# Reading a Predicted Antibody Interface, Change by Change

The target is a Peptidase M15A C-terminal domain-containing protein from Phyllobacteriaceae, and the sequence shown may be one domain of it. The binder is an antibody Fv: a heavy-chain and a light-chain variable domain.

Target sequence: MSTATTLATGVMICGLSVASLYANQAPEAHNPRGLQDLTPDFESKLEVAYTKQTDNVTTNCFPAQLGAVLATLHRRFGKRPVVTSGYRPRSGRSMHAKCKAADIRIPGVNPGQIARYARSLDGIGGVGTYCSTGIVHVDVGPRRDWHYCTRMKKVASLRP

Starting design: VH: EVQLQQSGAELVKPGASVKLSCTSSGFTFTSSGIQWVKQRPEEGLEWIGRIFPDNGDTKYDPKFQGKATITVDTSSNTAYLQLNSLTSEDTALYYCTRGTLYIPFLFDYWGQGTLVTVSA VL: DIQMTQSPASLSASVGETVTITCRASGNILDHLSWFQQKQGKSPQLLVYSASSLADGVPSRFSGSGSGTQYSLKINSLQPEDFGTYYCQHTFDGTRTFGGGTKLEIK

Predicted starting complex, target first:
């Protein structure tokens, strides 16, 4: 006797749109790519490109440029990045506060490889690494780099 | 369907300037990078530069610094290439291109090309 | 800037043969490499991006490979429609440079 429990569903529609596009060479022209309201809601299309670590991670306001960065990382490394942090409205001047940044990891992929590749992308902004968590930060703001490692000294510094 | 419609052929004199256009349809203009490519007869492809329409950010090949200016008008979904101080070396076919979404290194749609002829 | 050296400049082959075209970058381009096909009188068309990913609708007889500074495009079992000119292009660090092209002609 097995009881099927319907889980609270995050909507699982992300794969359909992209797979349909690729499978058919079908007229993406039938989908109005000129509609700005559909474009900013990239989450359903971008869920093919990445996953969220938890349902609390907010990515639905990501600009197209950040979505393209994540999609490119997916294709390069063969696995979808896991977004551990997206929009953080109370993070001051961070690009996370502007919904222009993602903290990610890619299972089985060295953070340094991810960061080095991301740095070489056109339109990339900040790229940062964190030794203790293996997290890589990518954003589409001003160009900057950082590498935060707590191994040598305990003195905290603001290096985002 | 995605289309990049380019302006018609140009016959111009040396020293003049010309402005070419590339009008987009069937995709979100501000979610794509628009790029320009030069091809002289019997020669290869040369990248001129690109623009991100959402913020106007441009980048050019050093050979085209000062020669080319790329702009956009987002209200008409149109990108422009202006070429200054024309010489016979500027006689070429000029293409506009875009990638899917905001992936500037992925060229997947090309305009039909605009022939510019510089003749005394 | 990263320079691209594409070889051979021209190649004659028969239908059914397998051909390989190479591109060498003057520095590591981290797989930021695309391959294009241009048929006479037509706009270029994307075949491969990110070194080895096939663009939609491209036949599986095309394949890209390589890493670092050396990349290849392989065409298995050449078909009549495959003749034309092939270009590689890097997109590393936001600059973009085409290789010199390889004209593939019917023998």
């Amino acid at each position: 006797m097995s009881t099927a429990t319907t889980l609270a569903t995050g909507v699982m529609i992300c794969g359909l749109s992209v797979a349909s596009l690729y499978a058919n060479q079908a007229p993406e022209a039938h989908n109005p790519r000129g509609l700005q309201d559909l474009t900013p809601d990239f989450e359903s299309k971008l869920e093919v490109a990445y996953t969220k670590q938890t349902d609390n991670v907010t990515t639905n306001c990501f600009p197209a440029q950040l979505g393209a960065v994540l999609a490119t990382l997916h294709r390069r490394f063969g696995k979808r990045p896991v977004v551990t942090s997206g929009y953080r409205p109370r993070s001051g001047r961070s690009m996370h506060a502007k919904c222009k940044a993602a903290d990610i990891r890619i299972p089985g992929v060295n953070p340094g490889q991810i960061a080095r590749y991301a740095r070489s992308l056109d339109g990339i902004g900040g790229v940062g690494t964190y030794c203790s968590t293996g997290i890589v930060h990518v954003d589409v703001g001003p160009r900057r780099d950082w590498h935060y490692c707590t191994r040598m000294k305990k003195v905290a510094s603001l290096r985002p | 369907e995605v289309q990049l419609q380019q302006s018609g052929a140009e016959l111009v004199k040396p020293g003049a300037s010309v402005k070419l256009s590339c009008t987009s349809s069937g995709f979100t203009f501000t979610s794509s990078g628009i790029q320009w490519v030069k091809q002289r007869p019997e020669e290869g492809l040369e990248w001129i530069g690109r623009i991100f329409p959402d913020n106007g950010d441009t980048k050019y090949d050093p050979k085209f610094q000062g020669k080319a200016t790329i702009t956009v008008d987002t209200s008409s979904n149109t990108a422009y290439l202006q070429l200054n101080s024309l010489t016979s070396e500027d006689t070429a076919l000029y293409y506009c291109t875009r990638g899917t979404l905001y992936i500037p290194f992925l060229f997947d749609y090309w305009g039909q090309g605009t022939l510019v002829t510089v003749s005394a | 800037d990263i320079q691209m050296t594409q070889s051979p400049a021209s190649l004659s082959a028969s239908v059914g043969e397998t051909v390989t075209i190479t591109c060498r970058a003057s520095g590591n381009i981290l797989d930021h490499l695309s391959w294009f096909q241009q048929k006479q009188g037509k706009s270029p068309q994307l075949l491969v991006y990110s070194a080895s990913s096939l663009a939609d609708g491209v036949p599986s007889r095309f394949s890209g490979s390589g890493s670092g500074t050396q990349y290849s495009l392989k065409i298995n079992s050449l078909q009549p429609e495959d003749f034309g000119t092939y270009y590689c292009q890097h997109t590393f660090d936001g600059t973009r440079t085409f290789g010199g092209g390889t004209k593939l002609e019917i023998k």

Residues are numbered sequentially along each chain as shown. All structures and binding outcomes here are computed; none has been measured.

The site combines target helices (including Ala64, Gln65, Ala68, Arg76, Arg116, Tyr117 and Ser120) with loops (including Asp122 and Gly123). It offers small nonpolar surfaces, several arginines and one prominent acid, Asp122. In the starting model, heavy-chain Arg50 and light-chain Arg96 form salt bridges with target Asp122, and light-chain Asp31 pairs with target Arg76. Heavy-chain Phe52 lies against target Asp122 and Gly123, while light-chain His32 hydrogen-bonds to target Ser120.

Each variant is built from the best design so far and compared with it.

## 1. Heavy-chain F27D and R50N

Both changes are in the heavy chain. Phe27, in CDR-H1, has no steady target contact. Arg50, in CDR-H2, forms a salt bridge with target Asp122.

The variant comes out far behind in the prediction, so the starting design is kept. The model no longer places the binder confidently. Asparagine has no charge to offer Asp122, which may explain much of the loss, though F27D is not tested separately.

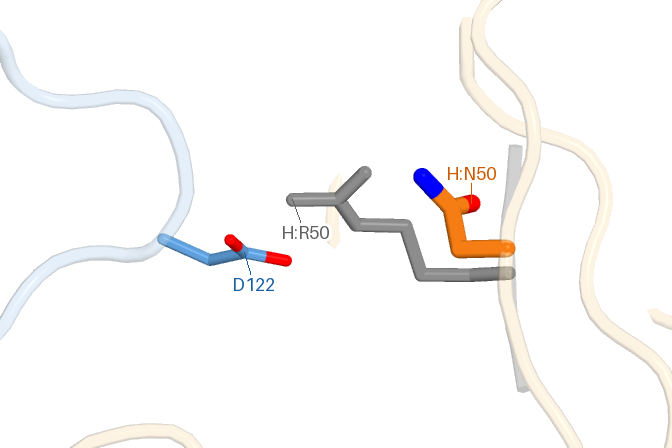
Heavy-chain R50N beside target Asp122, with the old side chain in gray, the new one in orange and the target residue in blue. In every panel, a dashed line is a polar contact in that particular model; only those that persist from model to model count as bonds in the text.

## 2. Heavy-chain Y102E

Heavy-chain Tyr102, in CDR-H3, rests on target Gln65. The change replaces its aromatic ring with a shorter, acidic side chain.

This variant is favored by the calculation and becomes the best design so far. Glu102 forms a salt bridge with target Lys45, and opposite charges plausibly help. The pose also shifts, bringing heavy-chain Ser31 to target Ala64, Leu101 to Lys45 and Pro104 to Ala68.

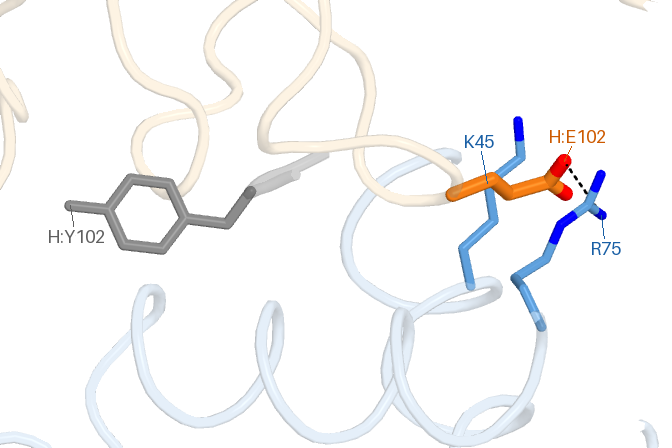
Heavy-chain Y102E, with target Lys45 and Arg75.

## 3. Heavy-chain F52T

Heavy-chain Phe52 now packs against target Gln65, Asp122 and Gly123. Threonine is smaller and has no aromatic ring.

The modelled interaction gets far weaker, and the change is dropped. No reliable placement remains from which to read new contacts. The lost contact surface is a likely cause.

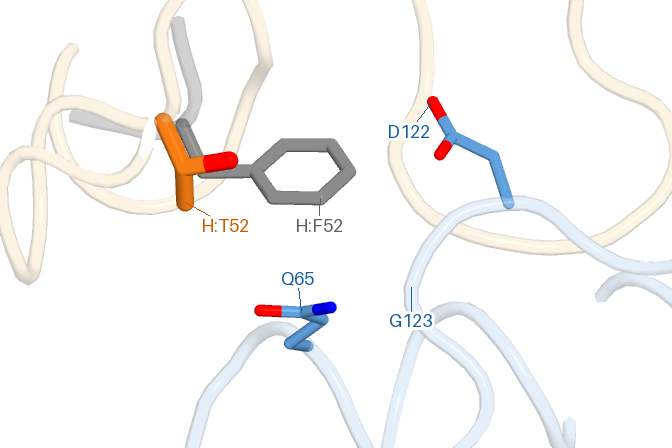
Heavy-chain F52T, with target Gln65, Asp122 and Gly123.

## 4. Heavy-chain E102T and light-chain L30I

Heavy-chain Glu102 holds its salt bridge with target Lys45. Light-chain Leu30, in CDR-L1, packs on target Arg116. Threonine removes a charge; isoleucine only reshapes a nonpolar side chain.

The pair is predicted to weaken binding greatly, so neither change is carried forward. The predicted pose is uncertain. Losing the charge opposite Lys45 is the plainer explanation, but the two effects are not separated.

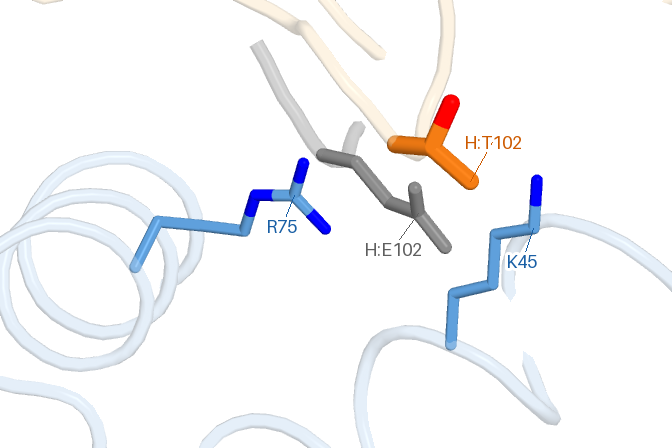
Heavy-chain E102T, with target Lys45 and Arg75.

## 5. Heavy-chain F52Y

The same Phe52, touching target Gln65, Asp122 and Gly123, now becomes tyrosine. The ring stays and a polar hydroxyl is added.

By the score this variant is far inferior, and Phe52 is retained. Again the binder has no dependable modelled position. An aromatic ring alone is evidently not enough in the model; the added hydroxyl may be poorly accommodated.

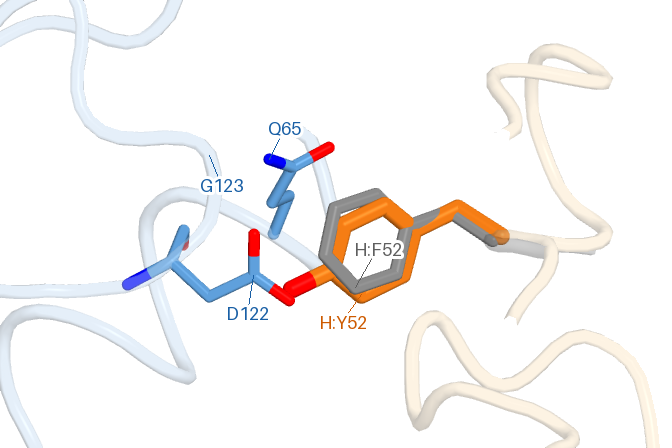
Heavy-chain F52Y, with target Gln65, Asp122 and Gly123.

## 6. Heavy-chain F52Y and light-chain G94E

F52Y returns, now joined by a change in CDR-L3. Light-chain Gly94 makes only slight contact with target Ser120 and Asp122, and glutamate adds size and negative charge there.

The calculation strongly disfavors the combination, and the best design so far stands. The model gives no trustworthy pose. Since F52Y alone fares similarly, the result says little about G94E.

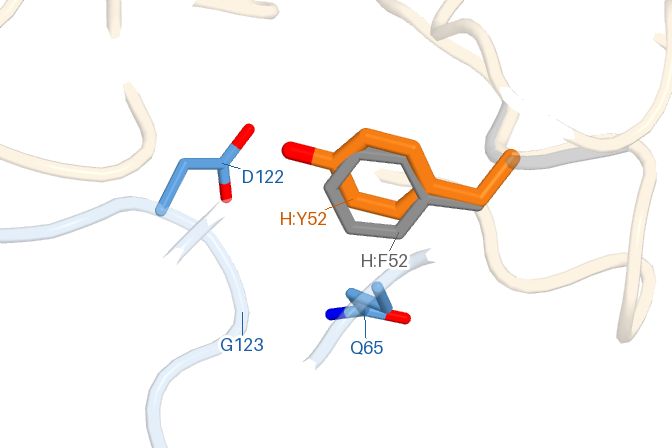
Heavy-chain F52Y, from the variant that also carries light-chain G94E, with target Gln65, Asp122 and Gly123.

## 7. Light-chain D93V

Light-chain Asp93, in CDR-L3, shares a backbone-to-backbone hydrogen bond with target Ser120. It also forms a salt bridge with target Arg143. Valine is nonpolar and uncharged.

The variant falls far behind in the prediction and is set aside, with its placement unresolved. Removing the negative charge from this arginine-bearing surface is a plausible cause.

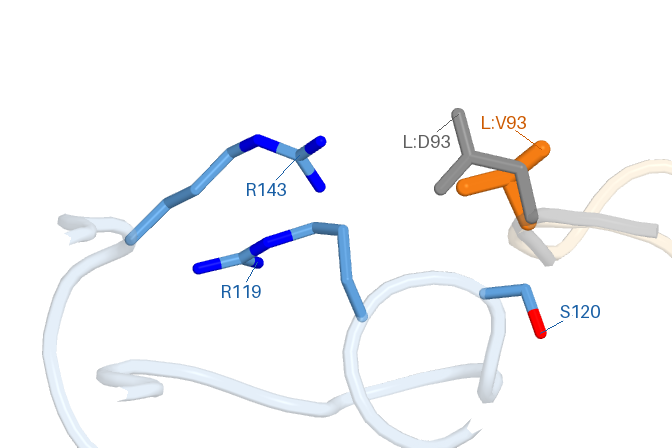
Light-chain D93V, with target Arg119, Ser120 and Arg143.

## 8. Heavy-chain D108A and light-chain D93E

Heavy-chain Asp108, in CDR-H3, has no steady target contact. Light-chain Asp93 has the Ser120 and Arg143 contacts just described; glutamate keeps its charge on a longer side chain.

Together the changes are predicted to strengthen binding, and both are carried forward. Glu93 keeps the backbone hydrogen bond and packs on target Ser120, but the salt bridge with Arg143 is gone. Ala108 remains without a steady contact. As the pose shifts, the side chain of heavy-chain Asp54 hydrogen-bonds to the backbone of target Ala64, while contacts from heavy-chain Thr28 and Ser31 are lost. The new Asp54 contact may help, but credit cannot be divided between the changes.

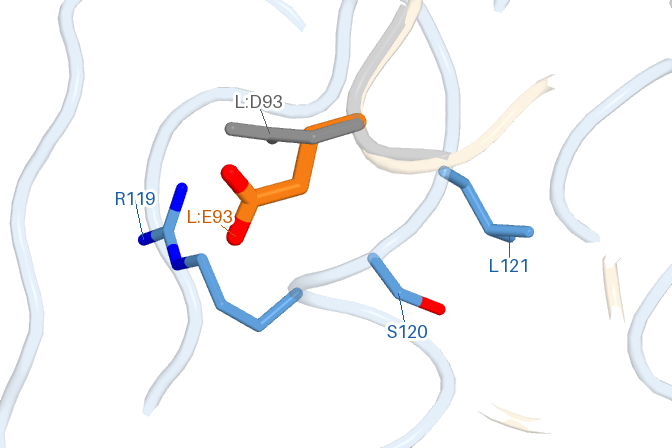
Light-chain D93E, with target Arg119, Ser120 and Leu121.

## 9. Light-chain L30Y and D31T

These neighbors sit in CDR-L1. Light-chain Leu30 packs on target Arg116, and Asp31 forms a salt bridge with target Arg76. The changes bring in a larger aromatic side chain and remove a charge.

The modelled interaction becomes much weaker, so both original residues stay. No confident arrangement emerges. Threonine cannot replace the charge pairing with Arg76, a likely contributor, although L30Y could also matter.

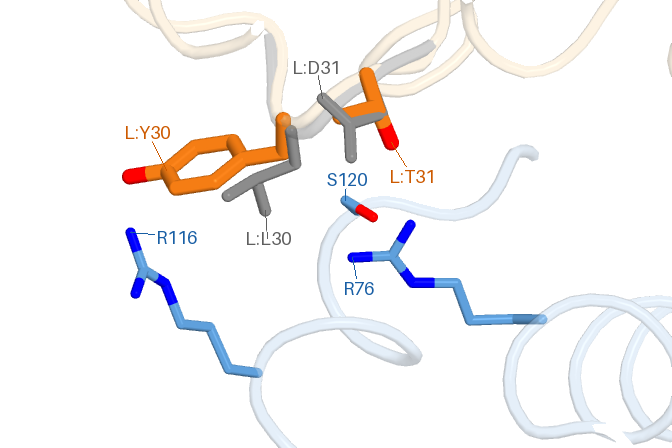
Light-chain L30Y and D31T, with target Arg76, Arg116 and Ser120.

## 10. Heavy-chain R50K and F105Q

Heavy-chain Arg50 pairs with target Asp122. Heavy-chain Phe105, in CDR-H3, packs against target Ala68, Val69, Thr72 and Asp122. Lysine preserves the positive charge, whereas glutamine replaces an aromatic ring with a polar side chain.

The variant is far inferior by the score and is not kept. Its pose cannot be read with confidence. Losing Phe105's nonpolar ring beside Ala68 and Val69 may be costly, but R50K is not cleared of blame.

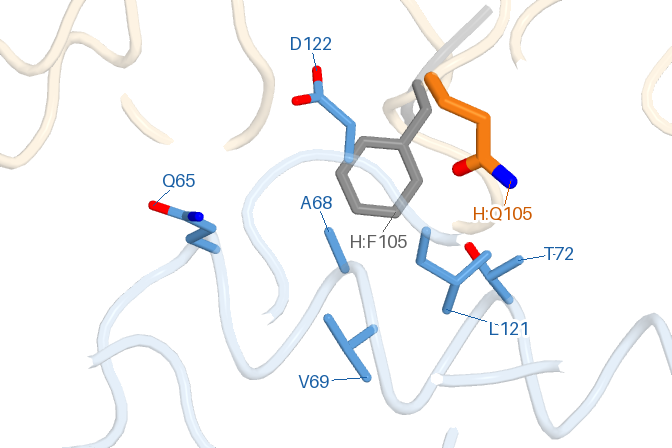
Heavy-chain F105Q, with target Gln65, Ala68, Val69, Thr72, Leu121 and Asp122.

## 11. Heavy-chain Y109F and light-chain F92Y

Heavy-chain Tyr109, in CDR-H3, has no steady target contact. Light-chain Phe92, in CDR-L3, packs on target Ser120. One change removes a hydroxyl and the other adds one.

This pair comes out behind in the prediction, leaving the best design so far in place. Phe109 still lacks a steady contact and Tyr92 still packs on Ser120, yet the overall pose differs. These contacts do not explain the loss.

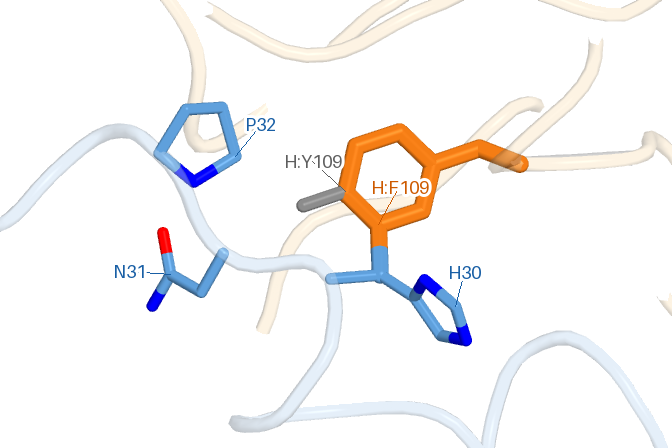
Heavy-chain Y109F, with target His30, Asn31 and Pro32.

## 12. Heavy-chain S31Y and light-chain T91G

Heavy-chain Ser31, in CDR-H1, makes slight contact with target Ala64. Light-chain Thr91, in CDR-L3, lightly touches target Ser120. Tyrosine adds a large aromatic side chain; glycine removes one entirely.

The calculation favors this variant, which becomes the best design so far with both changes. The pose shifts, and Tyr31 packs on target Phe42, while Gly91 still only grazes Ser120. The new aromatic contact is a reasonable explanation, though T91G is not tested apart from it.

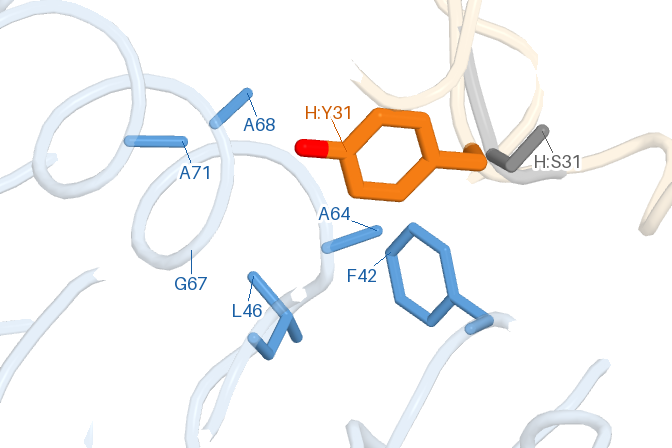
Heavy-chain S31Y, with target Phe42, Leu46, Ala64, Gly67, Ala68 and Ala71.

## 13. Heavy-chain D54S and E102P

The side chain of heavy-chain Asp54, in CDR-H2, hydrogen-bonds to the backbone of target Ala64 and Gln65 and packs on both. Heavy-chain Glu102 now uses its backbone to hydrogen-bond with target Arg75.

The pair is predicted to weaken binding, and neither change is adopted. Ser54 only skims Gln65, and the backbone hydrogen bond from position 102 moves to target Thr72 in a different pose. Losing Asp54's contacts may contribute, but E102P cannot be judged alone.

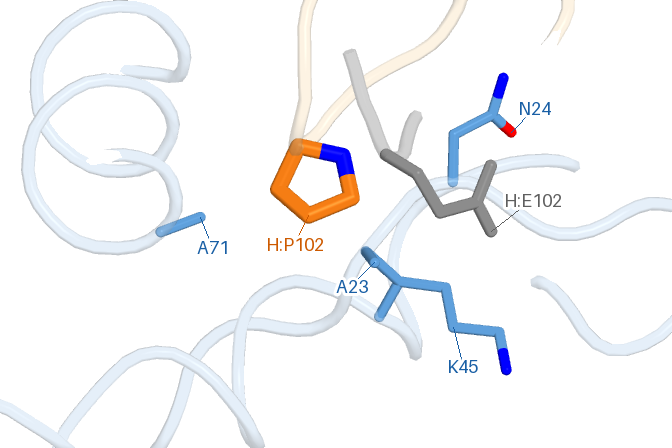
Heavy-chain E102P, with target Ala23, Asn24, Lys45 and Ala71.

## 14. Heavy-chain L101P and E102P

Both changes fall in CDR-H3. Heavy-chain Leu101 has no steady target contact, while Glu102 has its backbone hydrogen bond to target Arg75. Two adjacent prolines would restrict the loop's flexibility.

The variant is inferior by the score, so the loop is left unchanged. Pro102 packs on Arg75 without the earlier hydrogen bond, and Pro101 gains no steady contact. Heavy-chain Phe105 loses target Val69, and light-chain Tyr49 loses Arg75. A constrained loop could account for the shift, but neither proline is isolated.

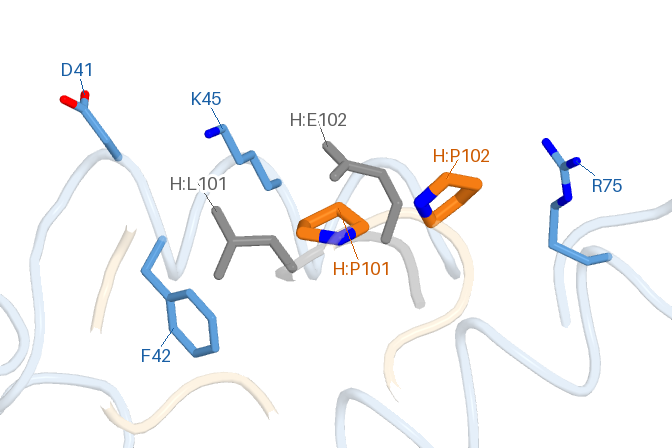
Heavy-chain L101P and E102P, with target Asp41, Phe42, Lys45 and Arg75.

## 15. Heavy-chain T28P and light-chain L30I

Heavy-chain Thr28, in CDR-H1, lightly touches target Leu38. Light-chain Leu30 packs on target Arg116. Both replacements are nonpolar.

The modelled interaction is essentially unchanged in strength, and the best design so far is retained. Pro28 packs on target Leu38 and Phe42, and Ile30 keeps its Arg116 contact. Heavy-chain Pro104 gains target Ala71, while light-chain Tyr49 loses Arg75. These gains and losses may offset one another.

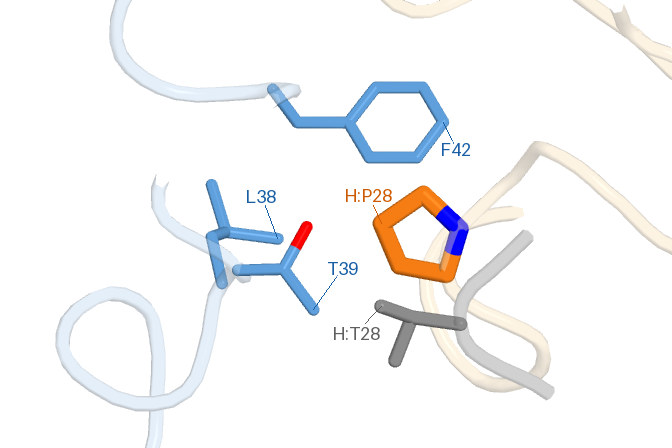
Heavy-chain T28P, with target Leu38, Thr39 and Phe42.

## The overall best design

The overall best is the variant from section 12. It carries heavy-chain S31Y, Y102E and D108A, with light-chain T91G and D93E. Its predicted binding is far stronger than the starting design's.

Final design: VH: EVQLQQSGAELVKPGASVKLSCTSSGFTFTYSGIQWVKQRPEEGLEWIGRIFPDNGDTKYDPKFQGKATITVDTSSNTAYLQLNSLTSEDTALYYCTRGTLEIPFLFAYWGQGTLVTVSA VL: DIQMTQSPASLSASVGETVTITCRASGNILDHLSWFQQKQGKSPQLLVYSASSLADGVPSRFSGSGSGTQYSLKINSLQPEDFGTYYCQHGFEGTRTFGGGTKLEIK

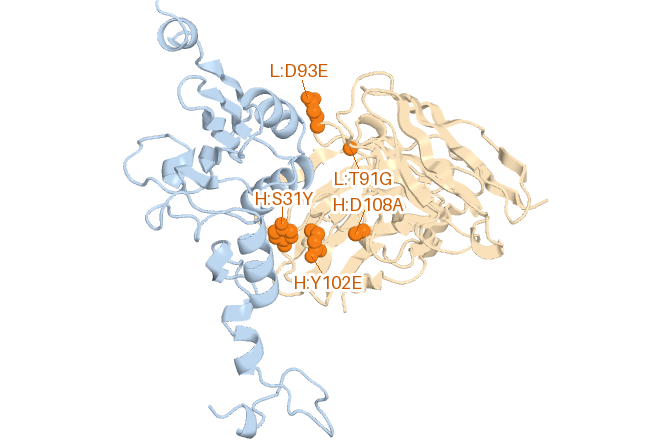
The whole final complex, with the target in pale blue, the binder in pale orange and the side chains that differ from the start as orange spheres.

## What this target wants from a binder

The predictions favor a phenylalanine at heavy-chain 52, against target Gln65, Asp122 and Gly123. Both threonine and tyrosine fare far worse there on their own, so avoid shrinking this side chain or adding a hydroxyl.

Charge should match the target's. Heavy-chain Arg50 and light-chain Arg96 face target Asp122, and light-chain Asp31 faces Arg76. Changes at 50 and 31 coincide with large predicted losses, but always alongside another change; Arg96 is untested. At light-chain 93, an acid is favored: valine alone fails badly, while glutamate appears in an improved pair.

In CDR-H3, glutamate at heavy-chain 102 improves on tyrosine by itself. Threonine and proline do worse there, though only in combinations. An aromatic at 105 suits the nonpolar patch around target Ala68 and Val69, with the same caution about its paired test.

At the edges, the predictions support an aromatic at heavy-chain 31 to reach target Phe42, and an acid at 54 to hydrogen-bond with the backbone of Ala64 and Gln65. Light-chain 30 appears to accept either leucine or isoleucine against Arg116; tyrosine there remains doubtful. Keep light-chain His32 and Phe92 near target Ser120 as sensible defaults, since His32 is untested and F92Y was never tried alone.